Antibody Fv design against PqqD

The target is the pyrroloquinoline quinone biosynthesis peptide chaperone PqqD from Acidianus: MSFFNIKNKVKLRKEKNGTVLFDIENEKVYVLNSTAEEIINKIKEGKSLEEIIKELKEEYQDPENKIEDDVRKFIDNLREAGILVDSK

The starting Fv, with heavy (HC) and light (LC) chains each numbered sequentially, is: VH: EVQLVESGGGLVQPGGSLRLSCAASGFNFEIYAMHWVRQAPGKGLEWVASILSLFDRISYADSVKGRFTISADTSKNTAYLQMNSLRAEDTAVYYCARGTLLDLSKGDDAAFDYWGQGTLVTVSS VL: DIQMTQSPSSLSASVGDRVTITCRASQSLRNNGVAWYQQKPGKAPKLLIYSASKLQSGVPSRFSGSRSGTDFTLTISSLQPEDFATYYCQQAVSQLHLTFGQGTKVELK

Here is the predicted structure of the unmutated complex.
């Protein structure tokens, strides 16, 4: 099971059509769509990668079977941006 | 339609002051980083200062630290550059630029997607 | 700070030529935070490429960007008359800390 933590130096602010994430250390502002925000919240709740994928597949239709790949890509983007760190 | 309009340039003596304005329209001003970039006659682009109003973050190039102050009034969608203790080497066209919003799902990185047409500052005796 | 060394400083080319401009970072970058801009005399810069290789909307497909290690490259596959201009690379350490290369002037031969 793969677990992650969001680093401490990140601020979130809810805006009208999504969430803005500020990476304080790298001084970068990101926009998150609703799905990206949902994944972030599940990580904050301590859910593993496998649990996140399972829950999203139960919640949304996935006729092209793309949810797992999209979640893995998003996690990789968070890791490459330095927003995620692996758990010990 | 995104627009950025600089104003406030002019002729000033060394040691003087000017305040530049960048009036923005067509987008949600407070969530974008706003930047000042200058270009001396016949020279390249030089980043000067940046402000991210949403999180109260400001940065300056070393060449202007202590002399220039960037600010913004989000109620007026306007960024400002207060320039004090001006020197001949500050002579340039001053552009304001909007920083891109980064789509984390795409792995984007920062750039300046819209620029104003610039305002000329001349520092001369 | 990371310096971006842009080369060549100028070049002469004919319409239809393939043109290549390089920016070299002074040290390894952790991201693809390099952008390319076109500037014509008396005009503001225009964004061409962001994130090293992504084409900005409305920019012709003859423009492309690539990365190899610390070298970032802008390529114009077939130079057009409107492409005679000065080109700048930009490295973004962050949205609040950025540097430009010195520029490359592309002139008609």
């Amino acid at each position: 099971m793969s677990f992650f933590n969001i680093k401490n130096k990140v601020k979130l602010r809810k805006e009208k059509n999504g969430t803005v994430l500020f990476d304080i250390e790298n001084e970068k502002v990101y926009v998150l769509n609703s799905t990206a925000e949902e994944i972030i919240n599940k990580i904050k709740e301590g859910k593993s990668l496998e649990e996140i994928i399972k829950e999203l597949k139960e919640e949304y239709q996935d006729p092209e079977n793309k949810i797992e790949d999209d979640v893995r890509k998003f996690i990789d983007n968070l890791r490459e941006a330095g927003i995620l760190v692996d758990s010990k | 339609e995104v627009q950025l309009v600089e104003s406030g340039g002019g002729l000033v003596q060394p040691g003087g002051s000017l305040r530049l304005s960048c009036a923005a329209s067509g987008f949600n001003f407070e969530i974008y980083a706003m930047h000042w970039v200058r270009q001396a006659p016949g020279k390249g682009l030089e980043w000067v200062a940046s402000i991210l109003s949403l999180f109260d973050r400001i940065s300056y190039a070393d060449s202007v630290k202590g002399r220039f102050t960037i600010s913004a009034d989000t109620s007026k969608n306007t960024a400002y550059l207060q320039m004090n203790s001006l020197r001949a080497e500050d002579t340039a066209v001053y552009y304001c630029a909007r920083g891109t919003l980064l789509d984390l799902s795409k792995g984007d990185d920062a750039a300046f997607d819209y620029w104003g047409q610039g305002t000329l500052v001349t520092v001369s005796s | 700070d990371i310096q971006m060394t842009q080369s060549p400083s100028s070049l002469s080319a004919s319409v239809g030529d393939r043109v290549t401009i390089t920016c070299r970072a002074s040290q390894s970058l952790r991201n693809n935070g390099v952008a390319w801009y076109q500037q014509k005399p008396g005009k503001a810069p225009k964004l061409l490429i962001y994130s090293a290789s992504k084409l900005q909307s409305g920019v012709p497909s003859r423009f492309s960007g690539s990365r190899s290690g610390t070298d970032f490259t802008l390529t114009i596959s077939s130079l057009q008359p409107e492409d005679f201009a000065t080109y700048y690379c930009q490295q973004a350490v962050s949205q609040l800390h950025l540097t430009f290369g010195q520029g490359t002037k592309v002139e008609l031969k």

Every structure and binding outcome here is a computational prediction, not a measurement.

Step 1. HC Ile31Val/Leu104Tyr. HC Ile31, in CDR-H1, touches target Glu15 and Val20. HC Leu104, in CDR-H3, nestles among target Tyr30, Leu32, Phe74, Leu78 and Ile83. Here is the call for this pair: predicted binding is flat. HC Val31 keeps the same partners. HC Tyr104 gives up target Leu32 and Phe74, but reaches Ala81 and hydrogen-bonds to the backbone of Asn77 and Leu78. Gains and losses may cancel, and the starting design remains the template.

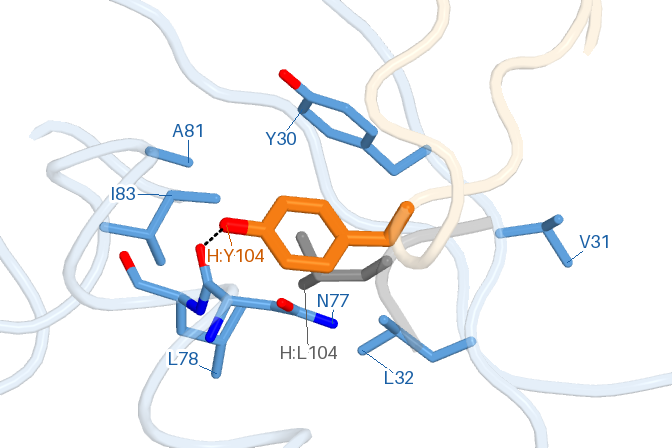
HC Leu104Tyr, with the old side chain in gray, the new one in orange, and target residues including Tyr30, Leu32, Asn77 and Leu78 in blue. These views use one predicted model apiece and draw its polar contacts as dashes; the discussion ignores those that don't recur across predictions.

Step 2. HC Leu102Met/LC Gln95Trp. HC Leu102 lies against target Lys28 and Tyr30, pairing backbone to backbone with Val29 and Val31. LC Gln95, in CDR-L3, contacts target Glu27 and Lys28 and hydrogen-bonds to the Val29 backbone. For binding to the target, the pair is predicted to be detrimental. Both new residues touch target Val29, but neither hydrogen-bonds to it. Leaving this strand's backbone less well satisfied may be the cost, though either mutation could be responsible.

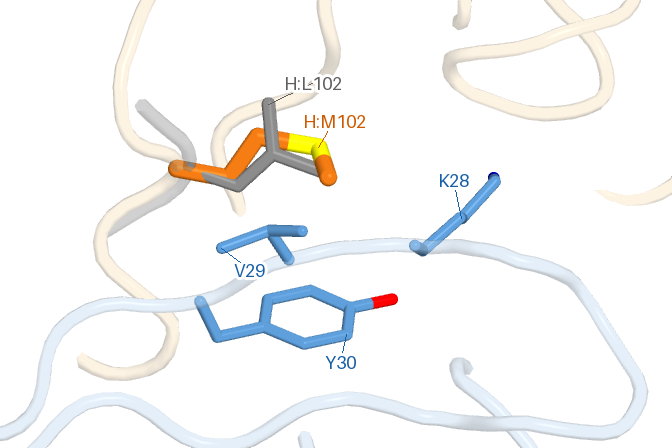
HC Leu102Met beside target Lys28, Val29 and Tyr30.

Step 3. HC Leu102Gly/Leu104Tyr. In the template, these leucines cover the target strand around Tyr30 and the hydrophobic pocket beside it. The variant behaves as a compromised binder in the prediction. No reliable pose emerges. Since the tyrosine is tolerated in step 1, albeit with another partner, suspicion falls on the glycine, which removes a side chain and could loosen the loop.

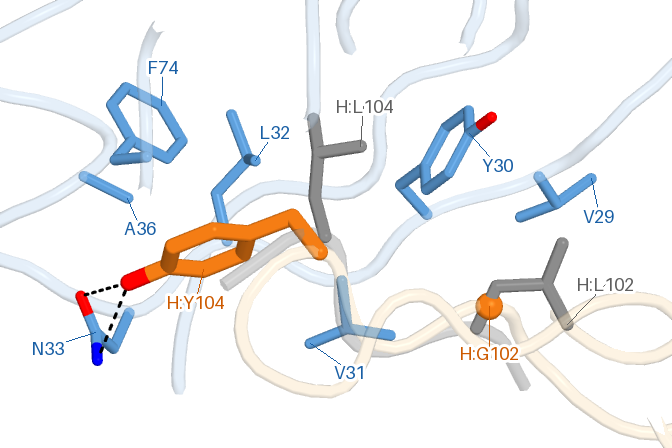
HC Leu102Gly/Leu104Tyr with target Val29, Tyr30, Val31, Leu32 and Phe74.

Step 4. HC Leu104Arg. The leucine occupies the pocket lined by target Tyr30, Leu32, Phe74, Leu78 and Ile83. The variant is predicted to bind the target worse. Its placement is too uncertain to read contacts from. Burying a charge among these largely nonpolar side chains is probably costly.

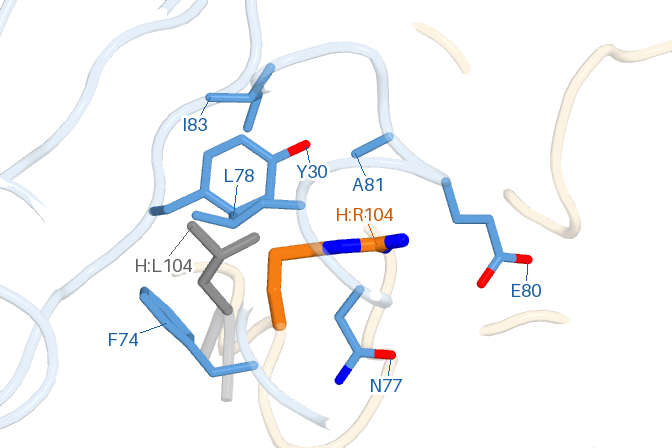
HC Leu104Arg with target Tyr30, Phe74, Leu78 and Ile83.

Step 5. HC Leu52Ala/Asp109Ala. HC Leu52, in CDR-H2, rests on target Phe22 and Val29, while HC Asp109, in CDR-H3, forms a salt bridge with target Lys28. The call for the double alanine is that computed binding is down. The complex has no dependable pose. Stripping away hydrophobic surface and a charge pair together is a plausible cause, but their shares cannot be separated.

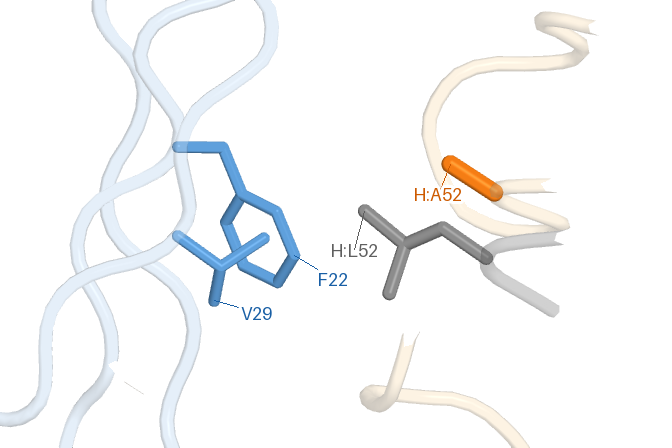
HC Leu52Ala near target Phe22 and Val29.

Step 6. HC Arg57Lys/Leu101Gln. HC Arg57, in CDR-H2, touches target Phe22 and forms a salt bridge with Glu27. HC Leu101, in CDR-H3, meets target Val31. For modelled binding, the pair is neutral. Both replacements keep the nonpolar contacts, presumably through their methylene groups. The salt bridge disappears, as does the backbone bond from HC Leu102 to target Val29, so neither seems essential. The template is unchanged.

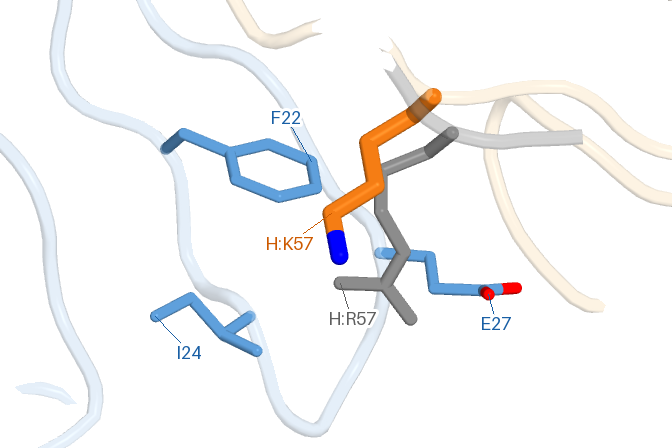
HC Arg57Lys beside target Phe22, Ile24 and Glu27.

Step 7. HC Ile31Tyr. The isoleucine contacts target Glu15 and Val20, but has no polar group to offer the carboxylate. The variant behaves as an improved binder in the model. HC Tyr31 both lies against target Glu15 and hydrogen-bonds to it, and HC Glu30 no longer sits close to that like charge. Better polar matching likely explains the gain, which comes despite HC Leu102 losing its backbone bond to target Val29. This variant becomes the template.

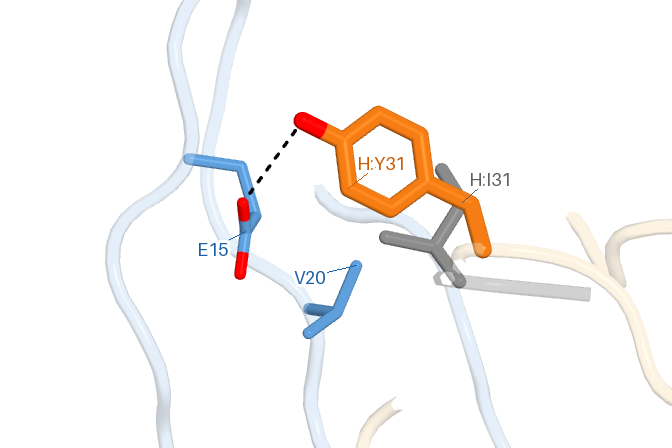
HC Ile31Tyr beside target Glu15 and Val20.

Step 8. HC Leu54Tyr/Ser105Phe. HC Leu54, in CDR-H2, touches target Arg13 and hydrogen-bonds to it through its backbone. HC Ser105, in CDR-H3, meets target Phe74 and makes a backbone bond to Asn77. The variant is expected to bind the target better. HC Phe105 keeps those contacts and spreads over target Asn33, Thr35, Ala36 and Asp70, while HC Tyr54 moves onto target Phe22. The pose shifts, taking HC Phe55 off target Arg13 and Val20 and onto Ile24 and Glu27. Broader aromatic packing probably helps, though neither mutation earns sole credit. Both enter the template.

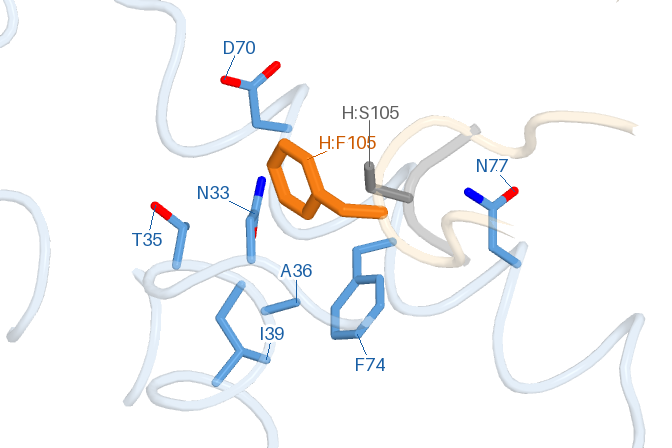
HC Ser105Phe among target Asn33, Thr35, Ala36, Asp70, Phe74 and Asn77.

Step 9. HC Phe55Leu. This CDR-H2 ring now spans target Ile24, Glu27, Lys28 and Val29. Here the call is that predicted binding is sharply down. HC Leu55 touches only target Phe22, and across the interface HC Phe105 slips off target Asn33 and Thr35. Hydrophobicity alone appears insufficient, and the broad, flat ring may help set the whole pose.

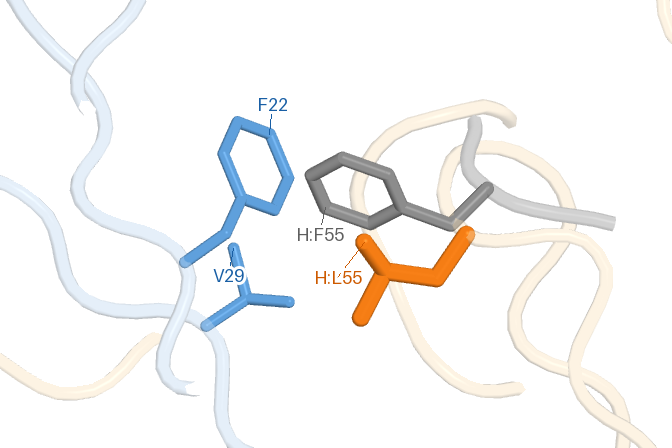
HC Phe55Leu with target Phe22 and Val29, the old binder overlaid on the new pose.

Step 10. HC Leu101Asp. The leucine covers target Val29 and Val31. For binding to the target, the mutation is computed to be strongly detrimental. The prediction settles on no trustworthy pose. Glutamine is tolerated here in step 6, on an earlier template and with a second mutation, so the likely trouble is a short, charged side chain against the valines more than polarity as such.

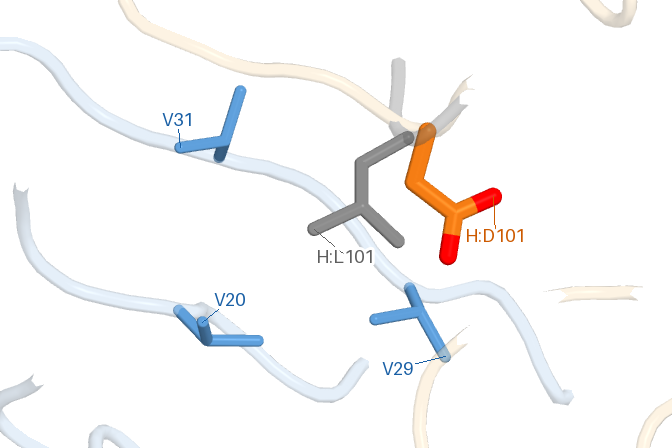
HC Leu101Asp with target Val20, Val29 and Val31, the variant overlaid on the earlier design's pose.

Step 11. HC Gly107Tyr. This CDR-H3 glycine only grazes target Asn77. The variant behaves as a severely compromised binder in the prediction. HC Tyr107 gains contact with target Asn77 and Glu80, but HC Leu104 loses the backbone bond to target Val31 that it makes in the template. The glycine may permit a loop shape that a bulky residue disturbs, outweighing the added surface.

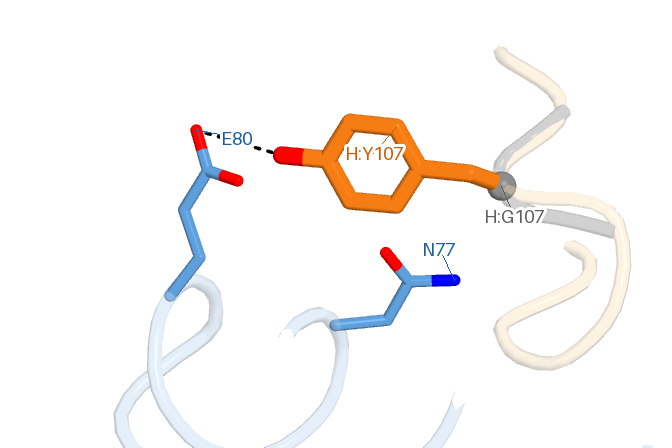
HC Gly107Tyr beside target Asn77 and Glu80.

Step 12. HC Leu104Tyr, now alone. The template's leucine fills its pocket, reaching target Leu32, and makes backbone bonds to Val31 and Asn77. The variant is predicted to bind the target far worse. HC Tyr104 hydrogen-bonds to target Tyr30 and reaches Ala81, but loses Leu32 and the Val31 bond. HC Phe105 also loses target Thr35, Asp70 and its Asn77 bond. The contrast with step 1 suggests that the larger ring is harder to accommodate once a phenylalanine sits next door, although the backgrounds differ elsewhere too.

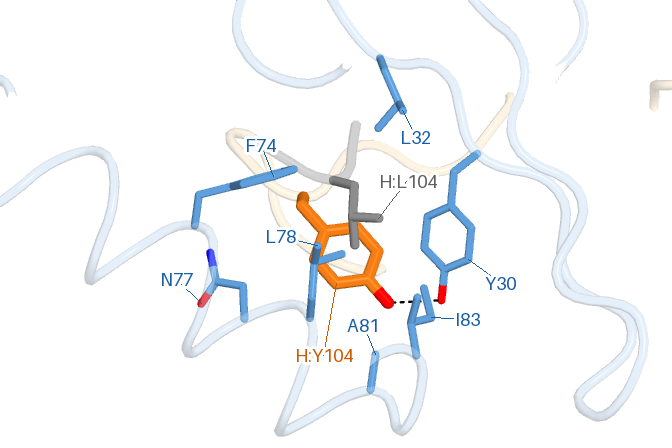
HC Leu104Tyr among target Tyr30, Leu32, Phe74, Asn77, Leu78, Ala81 and Ile83.

Step 13. HC Leu102Pro. The leucine touches target Tyr30 and pairs with the Val31 backbone. The call for this mutation is that modelled binding is up. HC Pro102 keeps both interactions, and HC Arg57 gains a hydrogen bond to the backbone of target Asn26. Local contacts do not explain the gain. Proline may stiffen CDR-H3 in its bound shape, which would fit the poorer showing of the variants carrying flexible glycine or methionine here. The proline joins the template.

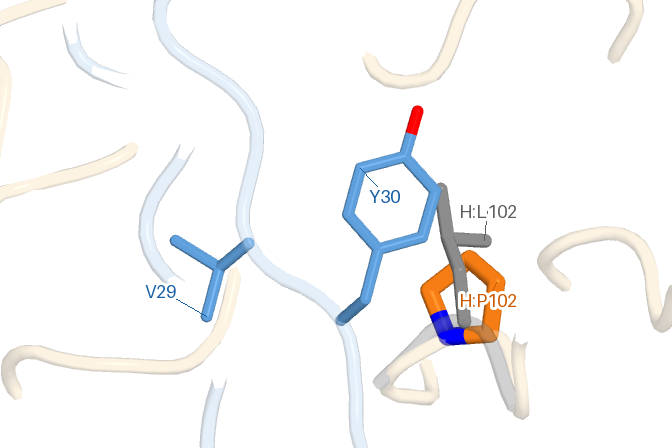
HC Leu102Pro beside target Val29 and Tyr30.

Step 14. HC Tyr54Ser. The tyrosine leans on target Phe22. For predicted binding, the mutation is detrimental. HC Ser54 still reaches that residue, but HC Phe55 shifts from target Asp23 toward Phe22, and HC Arg57 loses its bond to target Asn26. A new salt bridge between HC Glu30 and target Arg13 does not compensate. The tyrosine's bulk probably helps position the rest of CDR-H2.

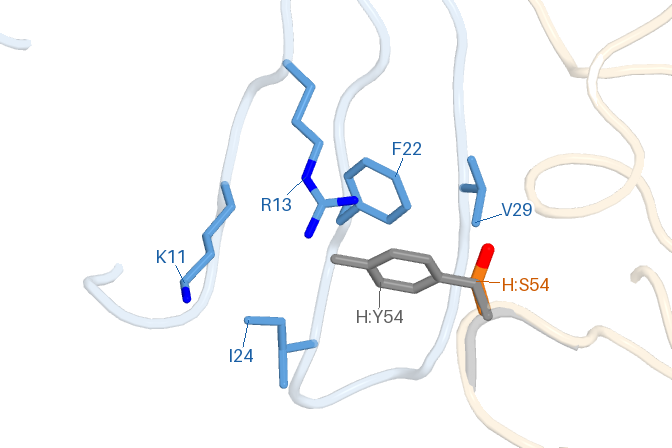
HC Tyr54Ser with target Arg13, Phe22, Ile24 and Val29.

Step 15. HC Phe55Asn. The ring lies across target Asp23, Ile24, Glu27, Lys28 and Val29. In the model, the variant behaves as a badly compromised binder. HC Asn55 finds no lasting partner, and the bond from HC Arg57 to target Asn26 goes too, although the LC gains hydrogen bonds to target Lys28 and Val29. As with leucine, a smaller side chain seems unable to bridge this turn between strands.

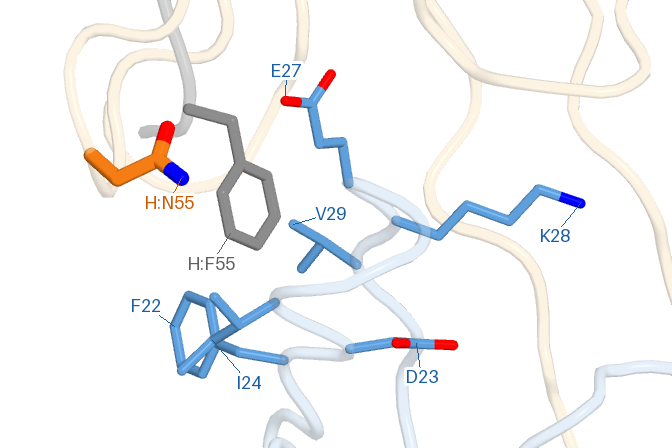
HC Phe55Asn with target Phe22, Asp23, Ile24, Glu27, Lys28 and Val29.

Step 16. HC Phe105Ile/Gly107Asn. HC Phe105 covers target Asn33, Thr35, Ala36, Asp70 and Phe74, while HC Gly107 just brushes target Asn77. The variant is expected to bind the target much worse. HC Ile105 falls short of target Thr35 and Asp70, HC Asn107 presses against target Asn77, and HC Arg57 again loses target Asn26. Reduced coverage, loss of the glycine as in step 11, or both could be responsible.

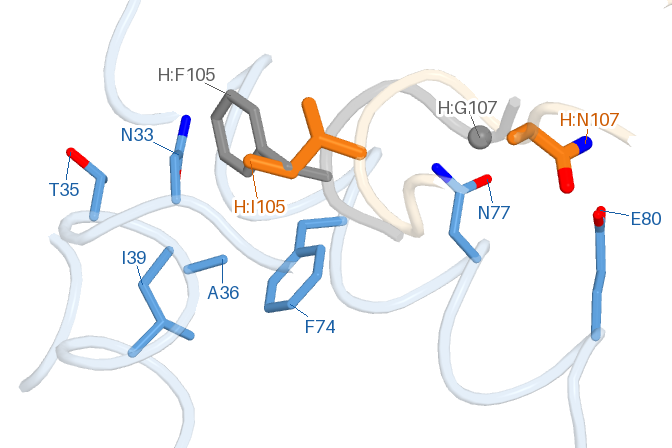
HC Phe105Ile/Gly107Asn with target Asn33, Thr35, Ala36, Phe74 and Asn77.

The best design overall is the template from step 13, carrying HC Ile31Tyr/Leu54Tyr/Leu102Pro/Ser105Phe and an unchanged LC. It has a confidently modelled interface and is predicted to bind far better than the starting Fv.

Its sequence is: VH: EVQLVESGGGLVQPGGSLRLSCAASGFNFEYYAMHWVRQAPGKGLEWVASILSYFDRISYADSVKGRFTISADTSKNTAYLQMNSLRAEDTAVYYCARGTLPDLFKGDDAAFDYWGQGTLVTVSS VL: DIQMTQSPSSLSASVGDRVTITCRASQSLRNNGVAWYQQKPGKAPKLLIYSASKLQSGVPSRFSGSRSGTDFTLTISSLQPEDFATYYCQQAVSQLHLTFGQGTKVELK

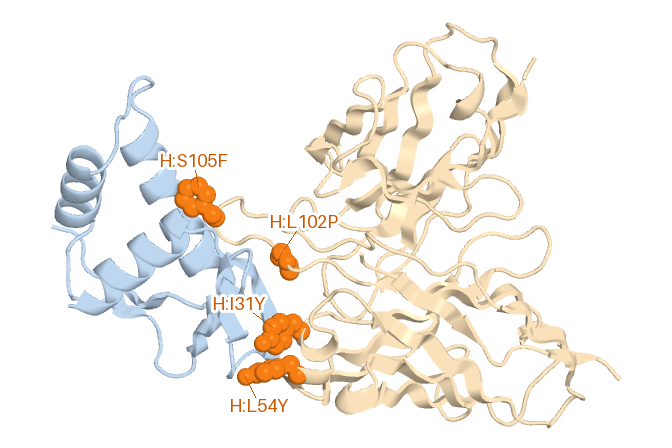
The whole final complex, with the target in pale blue, the binder in pale orange and side chains that differ from the start as orange spheres.

For this target, the predictions favor an HC-led interface in which CDR-H3 pairs with the backbone of target Val31 and hydrogen-bonds to Asn77. They favor leucine at HC 104 for the pocket of target Tyr30, Leu32, Phe74 and Leu78, and phenylalanine at HC 105 across the neighboring helices, though that ring is only ever changed alongside another residue. HC 101 suits an uncharged side chain over target Val29 and Val31, while proline at HC 102 and glycine at HC 107 probably preserve the loop's shape.

On the target's strands, the predictions favor aromatic residues. Phenylalanine at HC 55 spans the turn from target Asp23 to Val29, and tyrosine at HC 54 covers target Phe22. Tyrosine at HC 31 combines packing with hydrogen bonds, reaching both target Arg13 and Glu15 in the final model.

They disfavor arginine at HC 104, aspartate at HC 101, tyrosine at HC 104 once HC Phe105 is present, bulk at HC 107, and serine at HC 54 or smaller side chains at HC 55. Extra contacts or salt bridges are not expected to help when they come at the expense of these anchors.